A minibinder for a Burkholderiaceae BRCT domain-containing protein

The binder covers a surface made of a largely hydrophobic helical face, an exposed strand edge and neighbouring loops. It is a 90-residue minibinder that lays two helices against the target and pairs a strand with that edge. All structures and binding effects here are inferred by computation, and none has been observed experimentally.

Target sequence: MEPRTYVLSGALPVQDDVDAEQLNRVSRHLGGIATVHLTHDEVAHAVSLRISGTMLRDDVRIIERRIEKFAEEYASTAAILLSEWNGQTSWLVVGMNWQAQCLIKLGAVQEQFSRLAERDLDFLVRLEPSGSAAHGSPLMCVSIETDDQRTKW

Starting binder: MSELSIEERAELAMRMGKLLVILLLPEMTEKEQEEKMKEALRARKKLAGSKISITIEIYRDGVRFTVKDGDNEYSDFIPYSSPEYRLNFN

Here is the predicted structure of the unmutated complex.
């Protein structure tokens, strides 16, 4: 395999207990593989990140796993980071737990649907947590409602 | 505008529901996501004249979806072990 251009970028909302030393540990771990920019914005309570370089896919996995671990420990919400590999962008969803990550991904999908269907279809997503703790109950329930606007012809 | 049979409507509604569930897959590029979204929108347009409701229930072992098209309701379950959820590994 040949090295390819990689960029991971975005903002991660963080808990109050994140400090410069935690960011420095991430930067030292990844600095041999990539150019690492991590900035703590204390006013926004977020870490801005940009990690880039030319590397093998195995190095990308090291980077993304380290960021997933950091976000699992310090993120205050789930977040979507943009992972660009060889000119193609995908979403790296990090932080908190599976349910929170699902919710933020569904919200972003709804935004994309709204853009794609702007004048032809009303597309409404509602997220409703399960109210039951019984065995066999779903962990999360999502309701999606769409309406056909063809009557406008 | 031609009307779809009940069976054809059911197939399109189920396909639309499945596409929405598949968008929960973790290893999809933005281009792949857009292609699946456009496919779901095309299916929605063919279901003209109705409001479509989709319920997605997330379980520990998979996802159930239910699609309502008027008085008709269709449901299926996609386990996380199925090919639709398989991650890309080298």
């Amino acid at each position: 395999m040949e090295p390819r251009t990689y960029v991971l970028s975005g903002a991660l909302p963080v808990q109050d207990d994140v400090d410069a030393e935690q960011l420095n540990r991430v930067s030292r771990h990844l600095g041999g593989i990539a150019t690492v920019h991590l900035t703590h914005d204390e006013v926004a309570h977020a870490v801005s990140l940009r990690i880039s370089g030319t590397m093998l896919r195995d190095d990308v996995r090291i980077i993304e796993r380290r960021i997933e671990k950091f976000a699992e420990e310090y993120a205050s919400t789930a977040a979507i980071l943009l992972s660009e590999w060889n000119g193609q962008t995908s979403w790296l969803v990090v932080g908190m737990n599976w349910q929170a990550q699902c919710l933020i991904k569904l919200g972003a999908v709804q935004e994309q649907f709204s853009r794609l269907a702007e004048r032809d279809l009303d597309f409404l997503v509602r997220l409703e947590p399960s109210g039951s703790a019984a065995h066999g109950s779903p962990l999360m329930c999502v309701s999606i409602e769409t309406d056909d606007q063809r009557t406008k012809w | 505008m031609s009307e779809l049979s009940i069976e054809e409507r059911a197939e399109l509604a189920m396909r639309m529901g499945k596409l929405l569930v598949i968008l929960l897959l973790p290893e999809m590029t933005e281009k792949e996501q857009e292609e699946k979204m456009k496919e779901a929108l095309r299916a929605r347009k063919k279901l003209a004249g109705s409001k479509i409701s989709i319920t997605i229930e997330i379980y520990r072992d998979g996802v159930r979806f239910t699609v309502k098209d008027g008085d008709n309701e269709y449901s299926d379950f996609i386990p996380y072990s199925s090919p639709e959820y398989r991650l890309n590994f080298n």

Each round makes replacements in the parent, the best design up to that point.

Round 1 combines I52→M and N90→I. The binder's I52 pairs its backbone with target T146, while N90 has no lasting contact. Against the parent, predicted binding is a tie, and neither replacement is kept. M52 preserves the pairing and adds another hydrogen bond through its backbone, and I90 stays out of the interface. A main-chain contact probably depends little on which of these side chains is present.

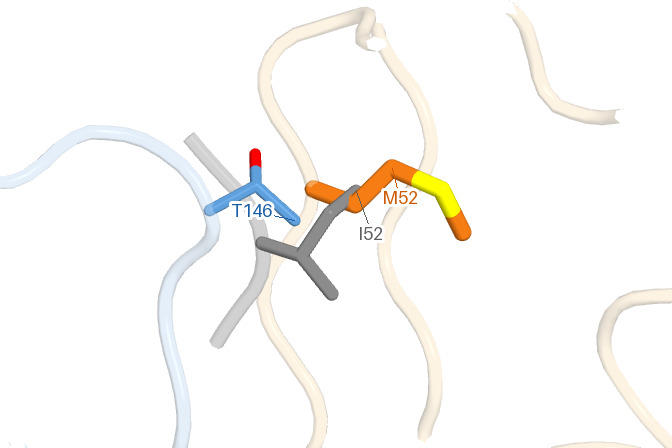
I52→M beside target T146, with the old side chain gray, the new one orange and target residues blue. The close-ups each come from a single predicted structure, whose polar contacts are dashed; the text goes by what most predictions agree on, which may be fewer bonds.

Round 2 makes L20→E in the first helix, where the leucine rests against target F113. Were the binder to take this on, the predicted result would be a large loss of binding, so L20 stays. The variant cannot be placed confidently on the target. A likely cause is the cost of burying a carboxylate beside an aromatic ring.

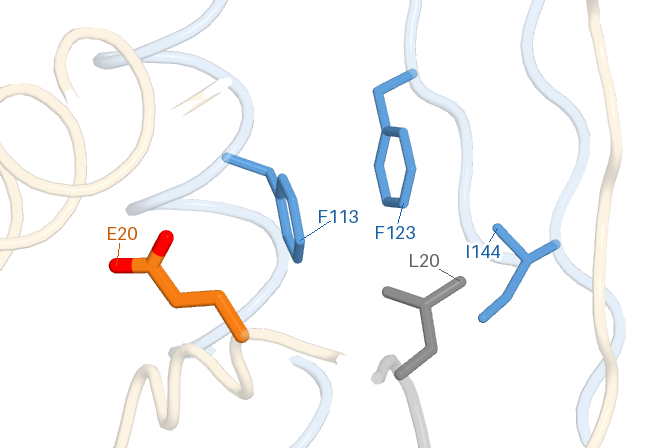
L20→E, with the variant overlaid on the earlier pose, near target F113, F123 and I144.

Round 3 tries L41→F in the second helix, where the leucine lies against target F113, L116 and A117. This variant is dropped, as it is predicted to bind worse. Its position on the target is uncertain, so its contacts cannot be read. Phenylalanine is still hydrophobic, but its rigid ring may be too bulky here.

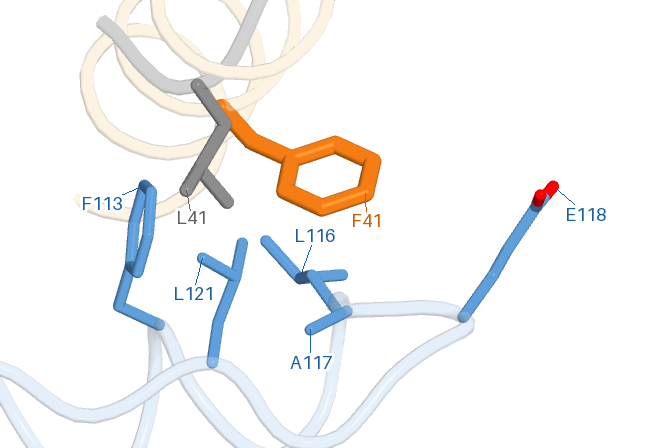
L41→F among target F113, L116, A117, E118 and L121.

Round 4 makes E30→L, also in the second helix. The glutamate pairs its backbone with target T89, leans on T89 and W91, and hydrogen-bonds to W91. In predicted binding the advantage goes to the variant, which becomes the parent. L30 gives up the bond to W91 but keeps the other contacts, and binder Q33 gains a hydrogen bond to target Q112. Covering the tryptophan with a nonpolar side chain seems to be worth more than the lost bond.

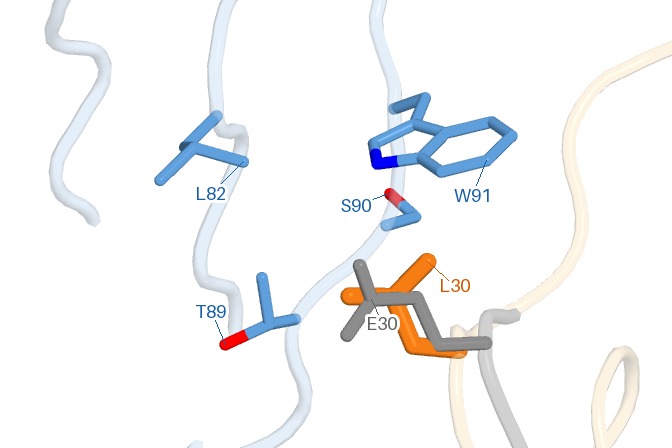
E30→L with target L82, T89, S90 and W91.

Round 5 tries Q33→R, replacing a glutamine that touches target W91 and hydrogen-bonds to Q112. Adopting it would leave predicted binding about the same, so the parent stands. The arginine still meets W91, but loses the Q112 bond and brings positive charge near target K105. Those apparent costs barely register, suggesting that the Q112 bond is dispensable.

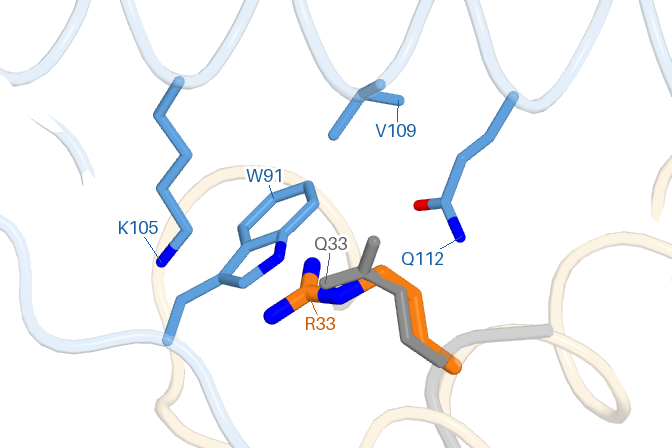
Q33→R with target W91, K105, V109 and Q112.

Round 6 pairs L20→I with I52→V. Binder L20 contacts target F113, and I52 makes backbone hydrogen bonds to T146. The variant shows no clear predicted gain or loss and is set aside. Both new residues keep those contacts. Taken with round 2, this suggests that position 20 needs hydrophobic character more than leucine's exact shape.

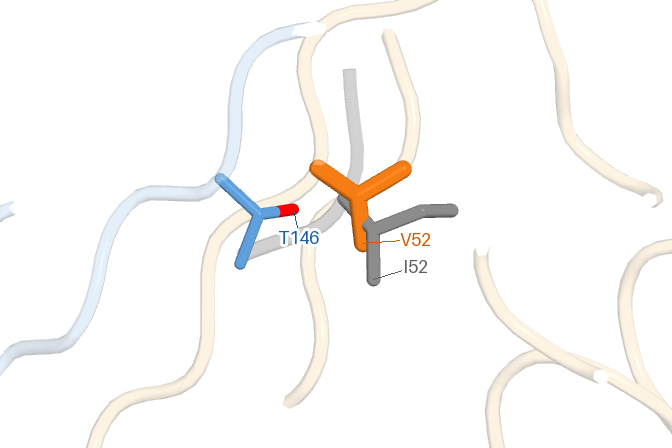
I52→V next to target T146.

Round 7 combines A48→D and I54→V. Binder A48, in a loop, only grazes target D148, and I54 pairs its backbone with I144. The computed comparison favors the variant, and both replacements are carried forward. D48 lightly brushes D148 and R150, V54 keeps the pairing, and binder K45 now rests against target D120. The aspartate may suit the positive R150, or the smaller valine may let the strands settle together, but neither is tested alone.

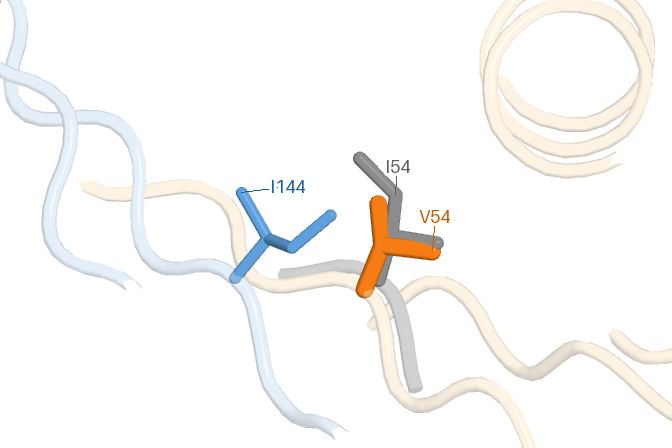
I54→V opposite target I144.

Round 8 tries M37→L. The methionine, in the second helix, spans target V109, Q112, F113 and L116. Taking on leucine would bring a predicted loss of binding, so M37 remains. L37 no longer reaches V109, and binder L20 and L23 both lose touch with F113. Methionine's long, flexible chain probably fits this patch in a way that also lets the first helix sit close.

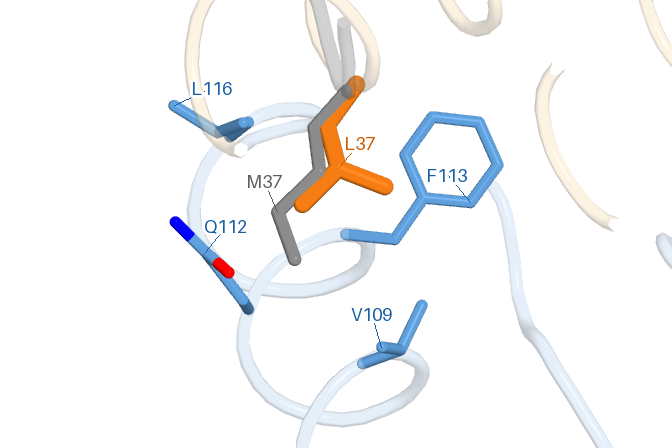
M37→L against target V109, Q112, F113 and L116.

Round 9 makes Y59→F just past the pairing strand, where the tyrosine lies against target S137 and P138. The variant neither gains nor loses appreciably in predicted binding, and Y59 is retained. Phenylalanine makes the same contacts, so the hydroxyl appears to add little.

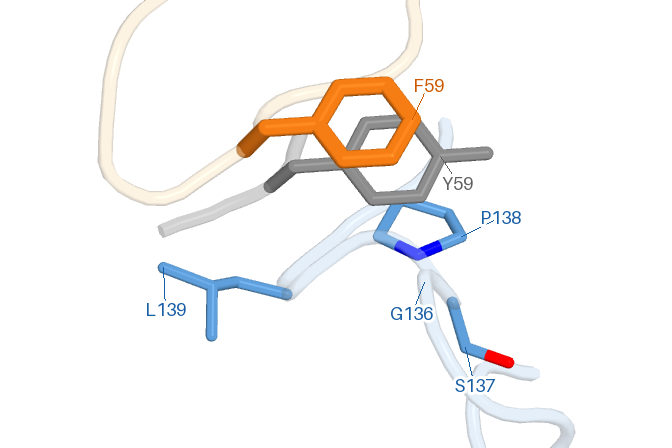
Y59→F by target G136, S137, P138 and L139.

Round 10 tries V54→L, at the valine whose backbone pairs with target I144. Here the parent has the advantage in predicted binding and stays. L54 keeps the pairing and adds side-chain contact with I144, but binder R44 loses target L121, and K45 loses its close fit to D120 and its backbone hydrogen bond to R150. Leucine may nudge the second helix aside, and it generally suits a strand less well than the beta-branched valine or isoleucine.

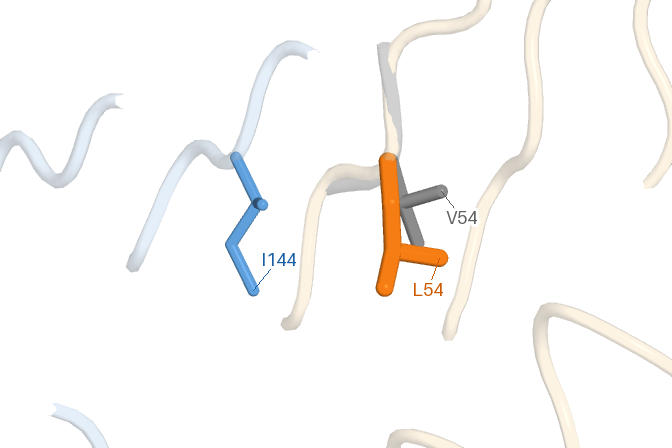
V54→L opposite target I144.

Round 11 makes L24→N in the first helix. The leucine sits against target L106, and its backbone hydrogen-bonds to K105. Were the binder to carry asparagine, predicted binding would fall sharply, so it is not kept. N24 only skims K105 and loses L106, while binder P26 and R44 lose hydrogen bonds to K105 and T146, respectively. A short polar side chain probably cannot hold this end of the helix against a hydrophobic partner.

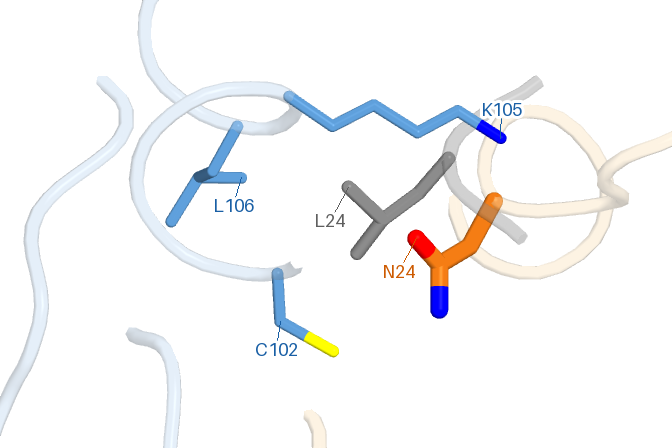
L24→N near target C102, K105 and L106.

Round 12 tries E27→W at a loop glutamate with no persistent target contact. This variant is dropped for weaker predicted binding. The tryptophan touches target S90 and hydrogen-bonds to it, so the contacts do not explain the decline.

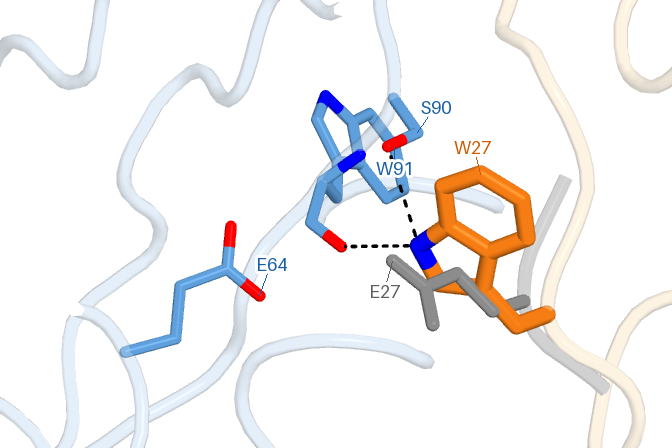
E27→W with target E64, S90 and W91.

Round 13 makes L41→K. In this parent the leucine contacts target L116, A117 and L121. The modelled advantage lies with the parent, which is kept. K41 reaches F113, L116, L121 and F123 and hydrogen-bonds to the F113 backbone, but binder A40 loses F113, and K45 again loses contacts with D120 and R150. Burying a charge probably costs more than the bond repays. With round 3, this points to a site that prefers a medium-sized aliphatic residue.

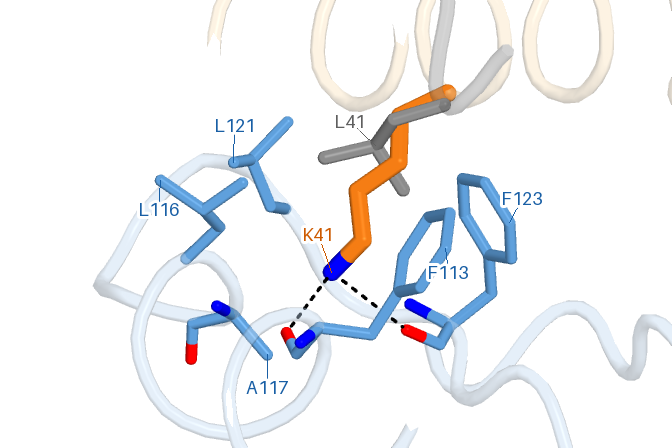
L41→K among target F113, L116, A117, L121 and F123.

Round 14 tries S50→D in the loop before the strand, where the serine pairs its backbone with target D148. Taking it on would improve predicted binding, and the variant becomes the parent. D50 keeps the same pairing, while binder P26 loses its bond to target K105 and E57 leaves P138. The contacts offer no explanation for the gain, though aspartate might steady the loop.

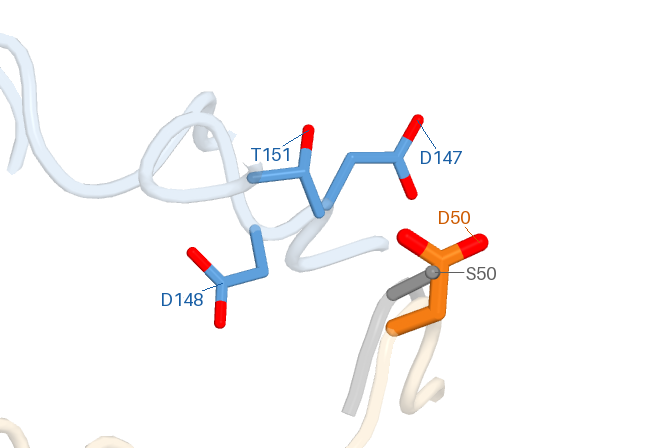
S50→D near target D147, D148 and T151.

Round 15 combines A40→Y and Y59→F. Binder A40 touches target F113 from the second helix, and Y59 lies against S137 and P138. The variant is predicted to bind worse and is dropped. Y40 still meets F113 and F59 adds G136, but binder L41 loses F123, R44 loses L121, and the backbone bond to K105 shifts from L24 to P26. Since Y59→F alone is neutral on an earlier parent, crowding by Y40 is the likelier cause.

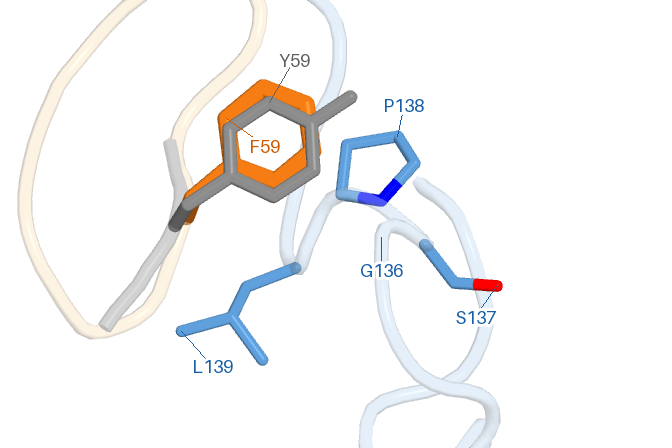
Y59→F by target G136, S137, P138 and L139.

The best design overall comes from round 14 and carries E30→L, A48→D, S50→D and I54→V. It is predicted to bind far better than the start, with a confidently modelled interface in which D48 forms a salt bridge to target R150 while also lying near the like-charged D148.

Final binder: MSELSIEERAELAMRMGKLLVILLLPEMTLKEQEEKMKEALRARKKLDGDKISVTIEIYRDGVRFTVKDGDNEYSDFIPYSSPEYRLNFN

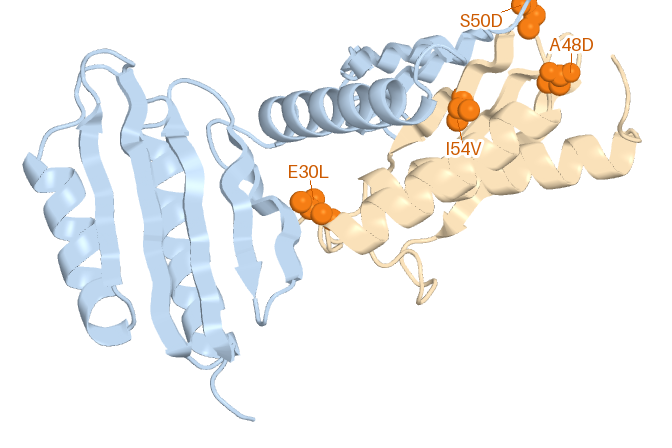
The whole final complex, with the target pale blue, the binder pale orange and side chains that differ from the start as orange spheres.

On this target, the predictions favor close-fitting nonpolar side chains over the helical face: leucine or isoleucine at binder position 20 against F113, leucine at 24 against L106, methionine at 37 to reach V109, and leucine at 41 by L116 and A117. They also prefer leucine to glutamate at 30, over target W91. The binder's strand pairs with the target's edge from M140 to T146 through its backbone, tolerating several nonpolar residues at 52 but preferring valine to leucine at 54. Aspartate is favored at 50, and at 48 in company with V54. The predictions weigh against charge at 20 or 41, asparagine at 24, tryptophan at 27, and an aromatic ring at 41 or, probably, 40.